# Side-chain replacements in a minibinder against a STAS/SEC14 domain-containing protein

The binder covers a surface of helices, strands and loops on a STAS/SEC14 domain-containing protein from Cytophagales, where hydrophobic side chains lie among polar groups and arginines. It is a 65-residue minibinder that meets this surface with two helices. All structures and outcomes described here are predictions from a structural model, unverified by measurement.

Target sequence: MSAALQDIVDLSFRDDLGLLFSRWLRQVDDAEVRQGYEASLALAAPRRARYWLLDMRRRGMVSTAATRWVMEAFLPRLVATLSGHVYLAYLISPAHESELPSVVSNAPPADDRCRVQVFTDEPSAMQWLAHNRQLNLPHAQSTPTTTGT

Starting binder sequence: DDDDDDDDEEELEKFFQKMDNIMEKFNKKKGSLSEEEYEEAGGAINALFIKYYLYWRRKKKKKKQ

Backbone model:
């Protein structure tokens, strides 16, 4: 269902890369933000997709309440559902990177299981996700998963 | 359990108040921005708020342990 959802966010998963792509297509309202995040999780959960690129360059701004819902309700449930460290790469337009104060970036978190980074170009975002995925593979057991793919 | 929680709650409210102020200031510019400029800036603002919130939450979690 959800022809309206397909107009909001373009979702895909690259099996070979282990990456989920959540590409927002237009300005949305608060309910549509929730719908898009829920749909992204619905795609991720059966695939255990812990590495997401979220293209925010066309999404527009939603309210403090919707953003707070993402922070306080959605992200904790995302982490619990995927059972592991989750990496979200937000892709934004370069023109606005300096609109907020640059916050101190990073002591590495001791047990922070959700890591968010912001990028102004897609290759850098993809490289960050691929690099962290490679670091988290327990061993180079590259059994090709040609099943279902 | 109510020791630092009242101070943390006050800090959290200040964070969301700052977020509201930034968003309100940006919305006053809406009439002077193209739709593309508004869409791009809005997505960036929301994404940066999420990053900053997680950094703040991690810092508070470490303090309690």
């Amino acid at each position: 269902m959800s022809a309206a959802l397909q107009d909001i966010v373009d979702l895909s998963f690259r099996d070979d890369l282990g990456l989920l792509f959540s590409r927002w297509l237009r300005q949305v309202d608060d309910a549509e933000v929730r719908q898009g995040y829920e749909a992204s999780l619905a795609l991720a959960a059966p695939r255990r997709a812990r590495y997401w690129l979220l293209d925010m360059r066309r999404r527009g701004m939603v309210s403090t309440a919707a953003t707070r819902w993402v922070m306080e309700a959605f992200l904790p449930r995302l982490v619990a559902t995927l059972s592991g460290h989750v990496y979200l790469a937000y892709l934004i337009s370069p023109a606005h990177e300096s609109e907020l104060p640059s916050v101190v970036s990073n002591a590495p978190p001791a047990d922070d299981r959700c890591r968010v980074q912001v990028f102004t170009d897609e290759p850098s975002a993809m490289q960050w996700l691929a690099h962290n995925r490679q670091l988290n593979l327990p061993h180079a057991q590259s059994t090709p998963t040609t099943t279902g793919t | 359990d109510d020791d630092d929680d009242d101070d943390d709650e006050e800090e959290l409210e200040k964070f969301f108040q700052k977020m509201d102020n930034i968003m309100e200031k940006f919305n006053k510019k809406k009439g002077s921005l193209s739709e593309e400029e508004y869409e791009e800036a809005g997505g960036a603002i929301n994404a940066l708020f999420i990053k900053y919130y997680l950094y703040w939450r991690r810092k508070k979690k470490k303090k309690k342990q």

Each design is made from the best design so far and compared with it.

## Asn46Leu and Lys51Ser

For Asn46Leu with Lys51Ser, the prediction is greatly reduced binding. In the starting design, Asn46 on binder helix 2 hydrogen-bonds to target Arg59, Thr67 and the Val62 backbone, while binder Lys51 bonds to target Gln117 and rests against Val118. The variant has no reliable bound structure. Leucine cannot form the asparagine's side-chain bonds, a plausible cause, although serine may contribute. The starting design is retained.

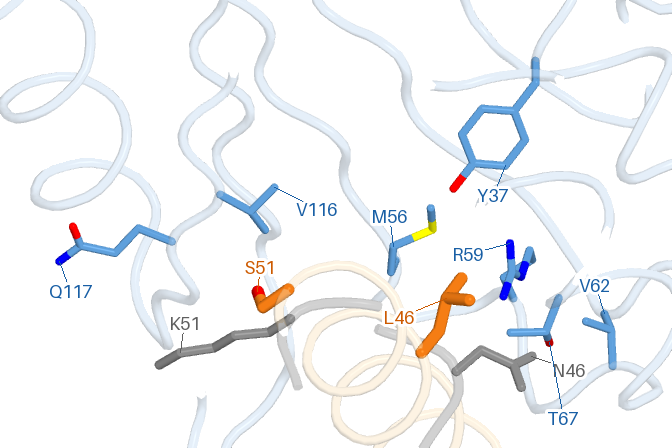
Asn46Leu and Lys51Ser, with old side chains in gray, new ones in orange, and target residues including Arg59, Thr67 and Gln117 in blue. Throughout, dashed lines are the polar contacts of just the one model drawn; the text goes by what most predictions agree on, which may be fewer bonds.

## Glu39Ile

The computed result for Glu39Ile is much tighter binding. Both side chains, on helix 2, lie against target Gln27 and Arg58. A backbone hydrogen bond to target Gly60 disappears, so added contacts do not explain the gain. Branched, nonpolar isoleucine may fit the aliphatic parts of these loop residues better than glutamate does. The replacement is carried forward.

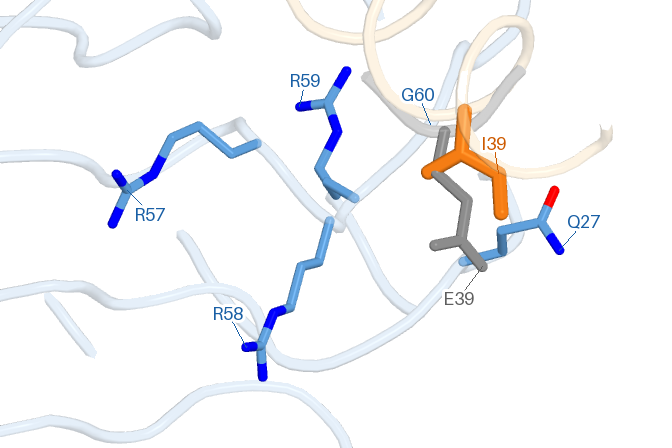
Glu39Ile beside target Gln27, Arg58 and Gly60.

## Lys51Met and Tyr52Gln

Introducing Lys51Met and Tyr52Gln gives a predicted improvement in binding. On helix 2, Met51 gives up the hydrogen bond to target Gln117 and lies along strand residues Val116, Gln117 and Val118. Binder Gln52 meets target Pro101, whereas the tyrosine met Val103. A flexible, uncharged side chain plausibly suits the valine-rich strand, but neither replacement is tested alone. Both are kept, despite the loss of contacts from binder Glu37 to target His96 and from binder Ile45 to target Met61.

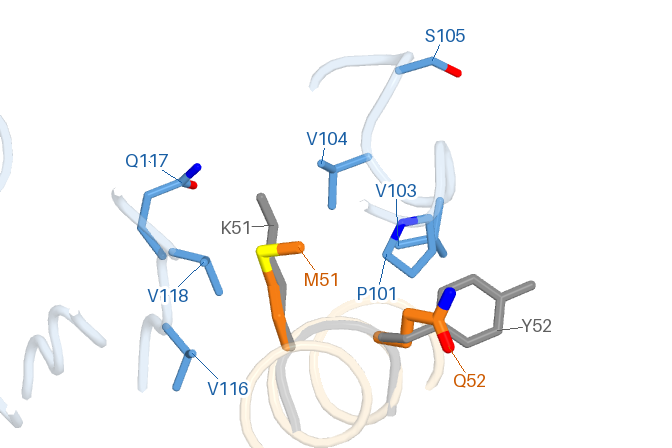
Lys51Met and Tyr52Gln with target Pro101, Val103, Val116, Gln117 and Val118.

## Met23Gln and Phe26Leu

The variant with Met23Gln and Phe26Leu behaves in the model as an improved binder. On helix 1, Met23 touches target Met61, Ser63 and Thr64; glutamine keeps the Met61 contact and hydrogen-bonds to Thr64. Binder Leu26 only grazes target Met61, which the phenylalanine contacted, and binder Ala41 leaves target His96. The new bond may outweigh the lost packing, though the replacements' effects cannot be separated. Both are carried forward.

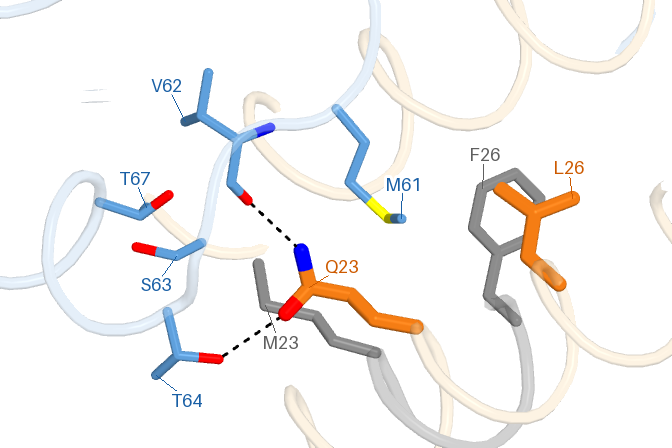
Met23Gln and Phe26Leu near target Met61, Ser63 and Thr64.

## Phe16His and Glu40Arg

Phe16His with Glu40Arg is a predicted loss for binding. Phe16 on helix 1 spans target Thr64, Arg68 and Met71; histidine retains only Arg68 and adds a hydrogen bond to Glu72. On helix 2, Arg40 still touches target Ser93 but lacks the glutamate's hydrogen bond to it. Binder Gln23 also loses its bond to target Thr64. Either reduced hydrophobic coverage or the lost bonds could be responsible, and the pair is discarded.

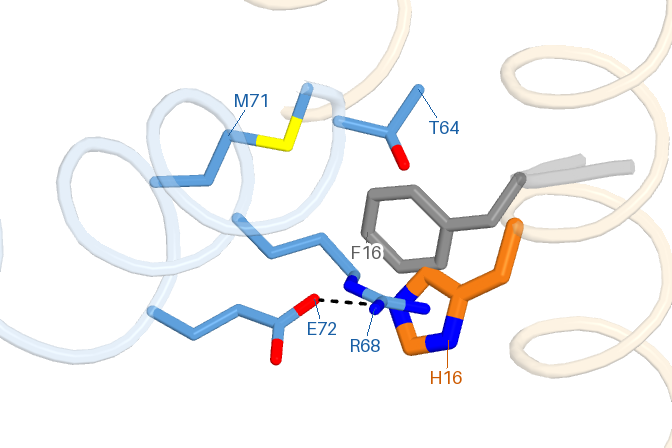
Phe16His among target Thr64, Arg68, Met71 and Glu72.

## Leu12Ala and Gly43Arg

Checked in silico, Leu12Ala with Gly43Arg looks like a severe downgrade. Leu12 on helix 1 only brushes target Arg68 and Glu72, while Gly43 on helix 2 makes faint contact with target Met56, Gly60, Met61 and Ile92. The variant cannot be placed reliably on the target. Arginine may be too large for the space over the glycine, although an effect of the alanine is not excluded. Neither is kept.

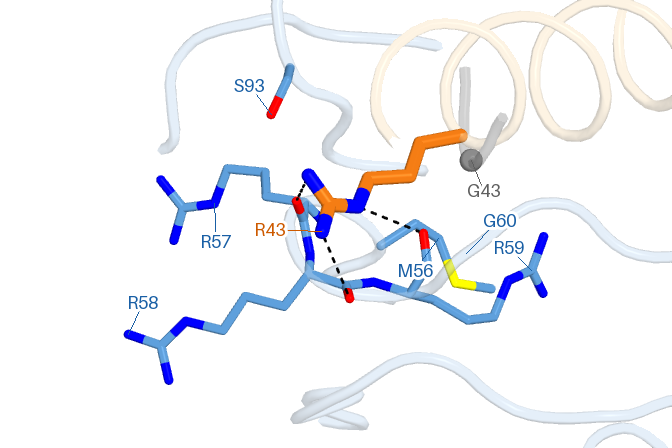
Gly43Arg beside target Met56 through Gly60 and Ser93.

## Ile22Thr

For Ile22Thr, the prediction is essentially no effect on binding. Neither side chain at this helix 1 position makes a lasting target contact, which probably explains why added polarity matters little. The best design so far keeps isoleucine.

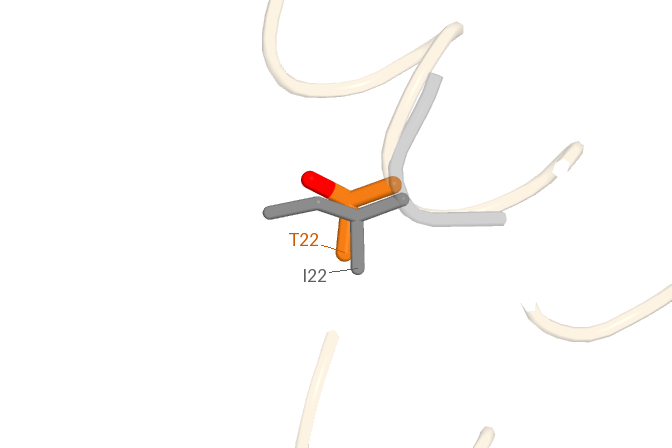
Ile22Thr, with no target residue near enough to be drawn.

## Glu40Tyr and Tyr53Phe

The computed result for Glu40Tyr with Tyr53Phe is much weaker binding. On helix 2, Tyr40 stays against target Ser93 without the glutamate's hydrogen bond, and Phe53 preserves the contact with target Met71. Binder Ala44 separates from target Ile92 and His96, and new contacts, including a salt bridge from binder Lys29 to target Glu97, do not compensate. A bulky ring at position 40 may shift the helix, but the missing hydroxyl at 53 could also matter. The pair is dropped.

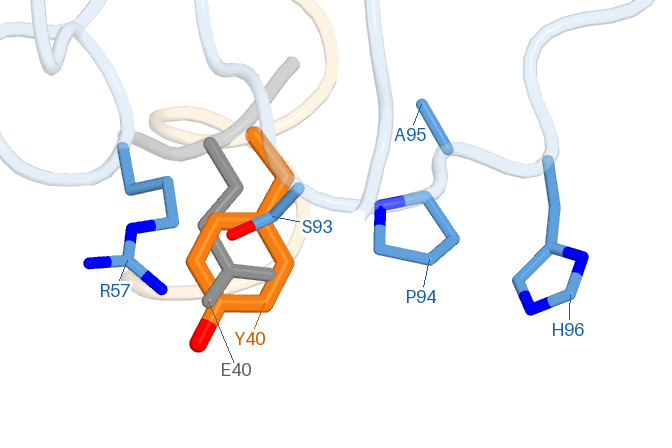
Glu40Tyr near target Arg57, Ser93 and His96.

## Leu54Gln and Lys61Val

Introducing Leu54Gln and Lys61Val gives no appreciable shift in predicted binding. Leu54 on helix 2 contacts target Leu75, Cys114 and Val116; glutamine loses Leu75, keeps Val116 and hydrogen-bonds to the Cys114 backbone, perhaps an even exchange. Further along the helix, binder Lys61 only skims target Asp112, and valine makes no persistent contact. Neither is adopted.

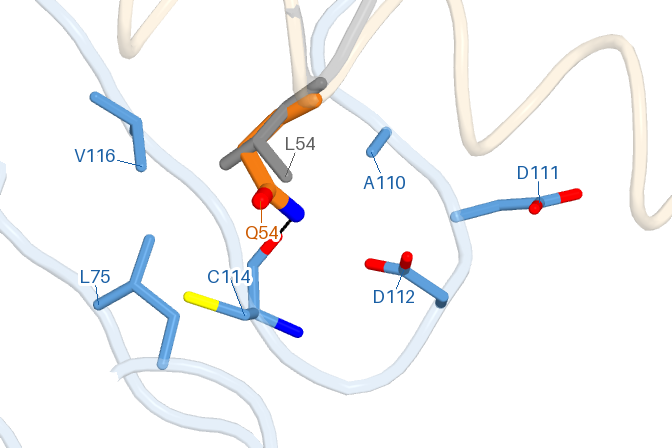
Leu54Gln with target Leu75, Cys114 and Val116.

## Tyr38Arg and Gly43Val

The variant with Tyr38Arg and Gly43Val behaves in the model as a severely compromised binder. Both original helix 2 residues touch the target lightly, Tyr38 at target Gln27 and Met61, and Gly43 around target Met56 and Gly60. No dependable bound arrangement emerges for the variant. Branched valine may crowd the loop, or arginine may be repelled by the target's nearby arginines. Both are discarded.

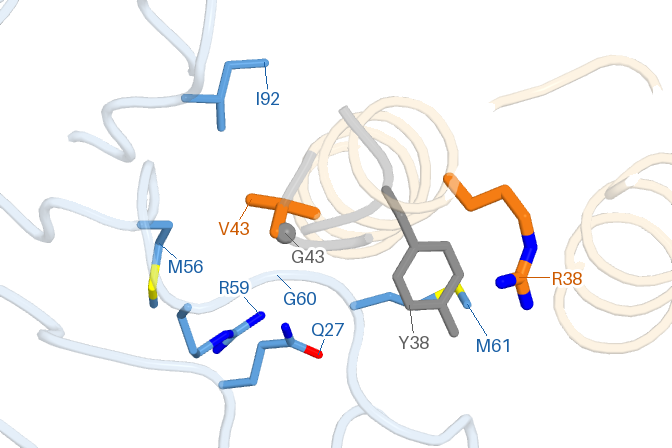
Gly43Val and Tyr38Arg near target Gln27, Met56, Gly60 and Met61.

## Tyr53Leu

Tyr53Leu is a large predicted loss for binding. Leucine on helix 2 still reaches target Met71, but binder Phe15 and Phe16 both lose that methionine, and binder Gln23 loses its bond to target Thr64. Contacts gained elsewhere on helix 2 do not make up for this. The tyrosine may organize an aromatic cluster around the methionine that holds helix 1 in place. Tyr53 stays.

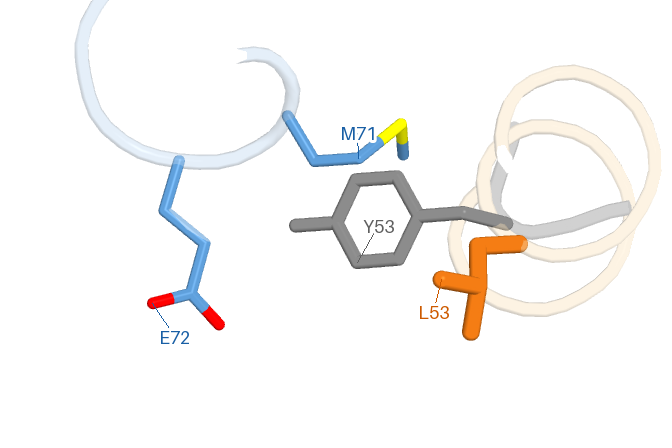
Tyr53Leu beside target Met71 and Glu72.

## Ala47Asn

Checked in silico, Ala47Asn looks like a major downgrade. Ala47 on helix 2 sets its methyl group against target Tyr90, a strand residue, and the variant yields no trustworthy complex. A larger, polar amide probably finds neither room nor hydrogen-bond partners in this hydrophobic spot. Alanine is retained.

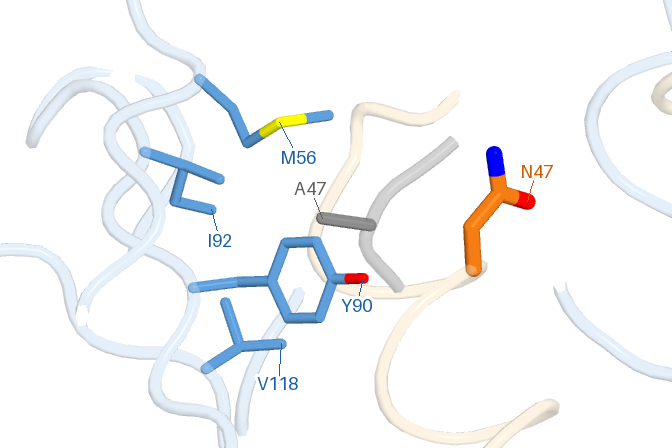
Ala47Asn laid onto the earlier design's pose, with target Met56, Tyr90, Ile92 and Val118.

## Phe16Val

For Phe16Val, the prediction is reduced binding. The short valine on helix 1 keeps target Thr64 but no longer reaches Arg68 or Met71. Histidine here also loses target Met71, which suggests that a large nonpolar ring is valuable for spanning this target helix. Phenylalanine stays.

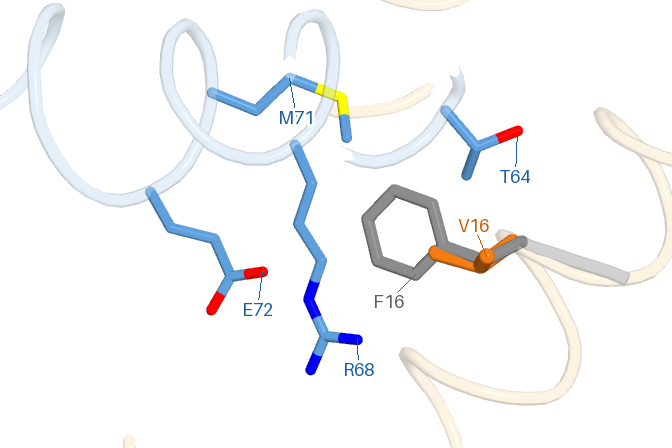
Phe16Val facing target Thr64, Arg68 and Met71.

## Gly43Ser

The computed result for Gly43Ser is essentially unaltered binding. Where glycine makes only faint contact, serine touches target Met56 and hydrogen-bonds to the Met56 and Gly60 backbones. These bonds may merely repay the cost of removing water from the hydroxyl. Together with the arginine and valine designs, this suggests room for only a small residue at this point on helix 2. Glycine is kept.

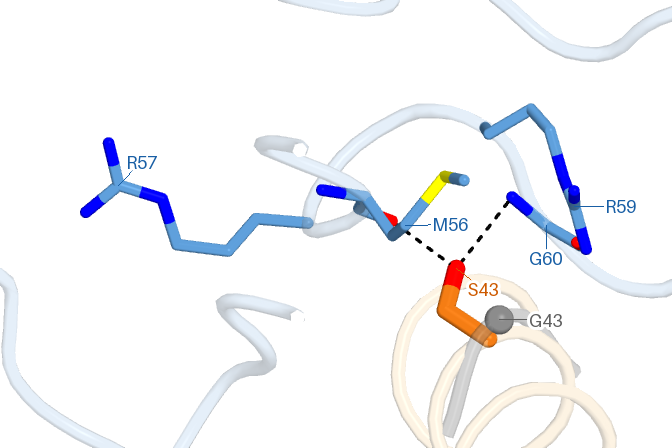
Gly43Ser with target Met56, Arg57, Arg59 and Gly60.

## Gln23Lys and Arg57Leu

Introducing Gln23Lys and Arg57Leu gives a predicted decline in binding. Lys23 on helix 1 remains against target Met61 but bonds to the Val62 backbone instead of Thr64. Binder Asn46 loses target Met61 and its own bond to Val62, while gaining one to Thr67. Binder position 57 on helix 2 has no stable contact either way. Lysine may therefore be competing with Asn46, although its effect is not isolated. Neither replacement is kept.

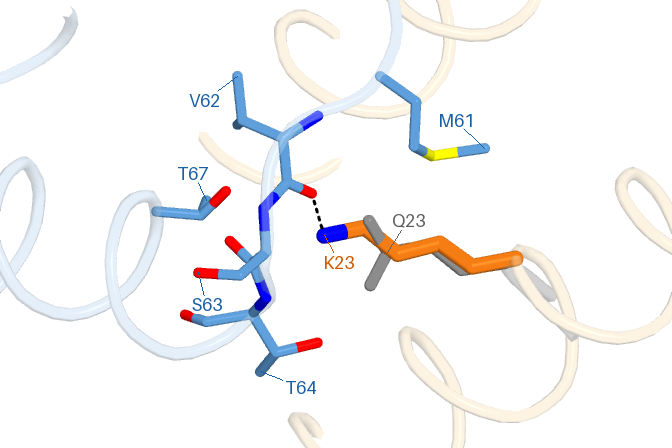
Gln23Lys near target Met61, Val62 and Thr64.

## Asn46His

The Asn46His variant behaves in the model about as well as the best design so far. Asparagine on helix 2 bonds to target Arg59 and the Val62 backbone and touches Met61. Histidine instead bonds to target Tyr37 and Thr67 and also lies against Met56 and Arg59. One polar network apparently substitutes for another, an option leucine lacks. Asparagine is retained.

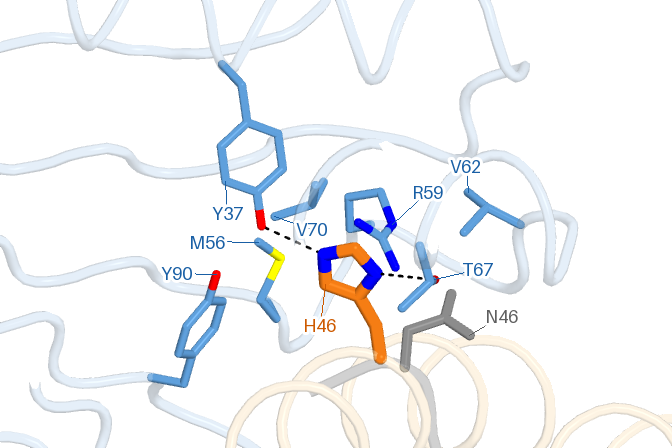
Asn46His among target Tyr37, Met56, Arg59, Val62 and Thr67.

## Met19Ala and Lys61Leu

Met19Ala with Lys61Leu is predicted to be roughly binding-neutral. Met19 on helix 1 covers target Thr64 and Thr67, whereas alanine scarcely reaches Thr64, and binder Gln23 loses its bond to that residue. Binder position 61 on helix 2 stays in marginal contact with target Asp112. The contacts do not explain why these losses cost so little. The pair is not adopted.

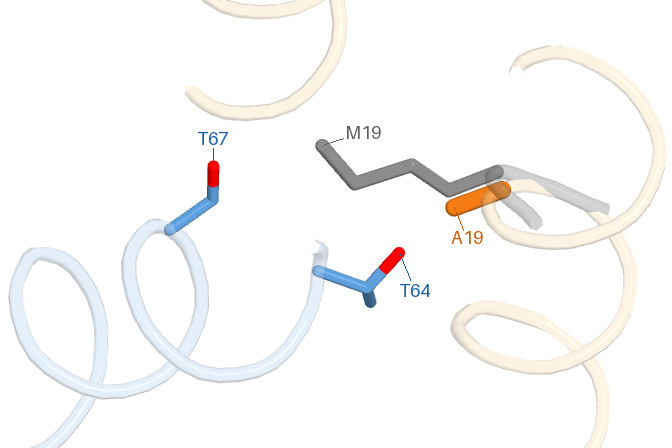
Met19Ala opposite target Thr64 and Thr67.

## Tyr38Glu and Glu40Val

Checked in silico, Tyr38Glu with Glu40Val looks like a steep downgrade. Beforehand, binder Tyr38 lightly touches target Gln27 and Met61, and binder Glu40 bonds to target Ser93; afterwards, the binder's placement is too uncertain to describe. Valine cannot make that bond and is a poorer helix former, but losing the tyrosine from helix 2 may matter as much. Both are discarded.

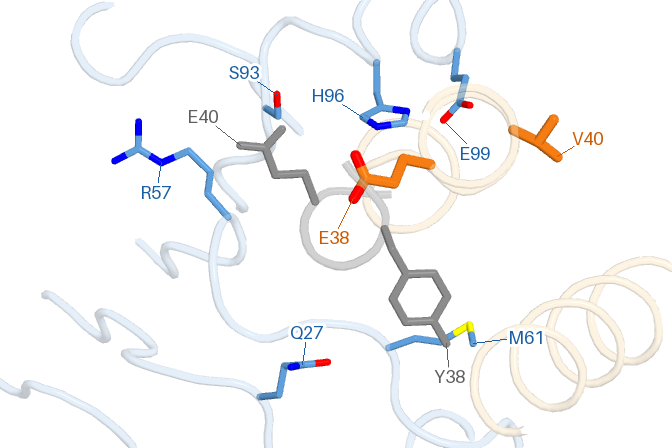
Glu40Val and Tyr38Glu laid onto the earlier design's pose, with target Gln27, Met61 and Ser93.

## The final design

The best design overall carries Met23Gln, Phe26Leu, Glu39Ile, Lys51Met and Tyr52Gln. It is predicted to bind far better than the starting design, and its interface is modelled with confidence.

Final binder sequence: DDDDDDDDEEELEKFFQKMDNIQEKLNKKKGSLSEEEYIEAGGAINALFIMQYLYWRRKKKKKKQ

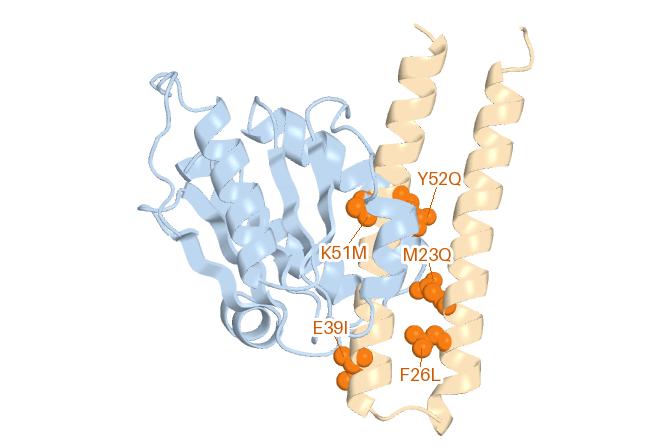
The whole final complex, with the target in pale blue, the binder in pale orange and side chains that differ from the start as orange spheres.

## What the target wants from a binder

The predictions favor nonpolar contact along binder helix 2: isoleucine at 39 against target Gln27 and Arg58, the clearest single gain; alanine at 47 against target Tyr90; and methionine at 51 along target Val116 to Val118, introduced together with glutamine at 52. Binder Leu48 and Ile50 extend this face but are untested. Around target Met71, the favored binder residues are aromatic, with phenylalanine at 16 and tyrosine at 53.

Hydrogen-bonding side chains are favored near the target's loops. These are asparagine or histidine at binder position 46 and, on evidence from paired replacements, glutamate at 40 for target Ser93 and glutamine at 23, alongside leucine at 26, for target Thr64.

The predictions argue against aliphatic substitutes for the rings at binder positions 16 and 53, and against a larger polar residue at 47. Less directly, they disfavor anything bulkier than serine at 43, a charge at 38, leucine at 46, lysine at 23 and removal of the glutamate at 40. Extra hydrogen bonds alone, as with serine at 43, do not guarantee better predicted binding.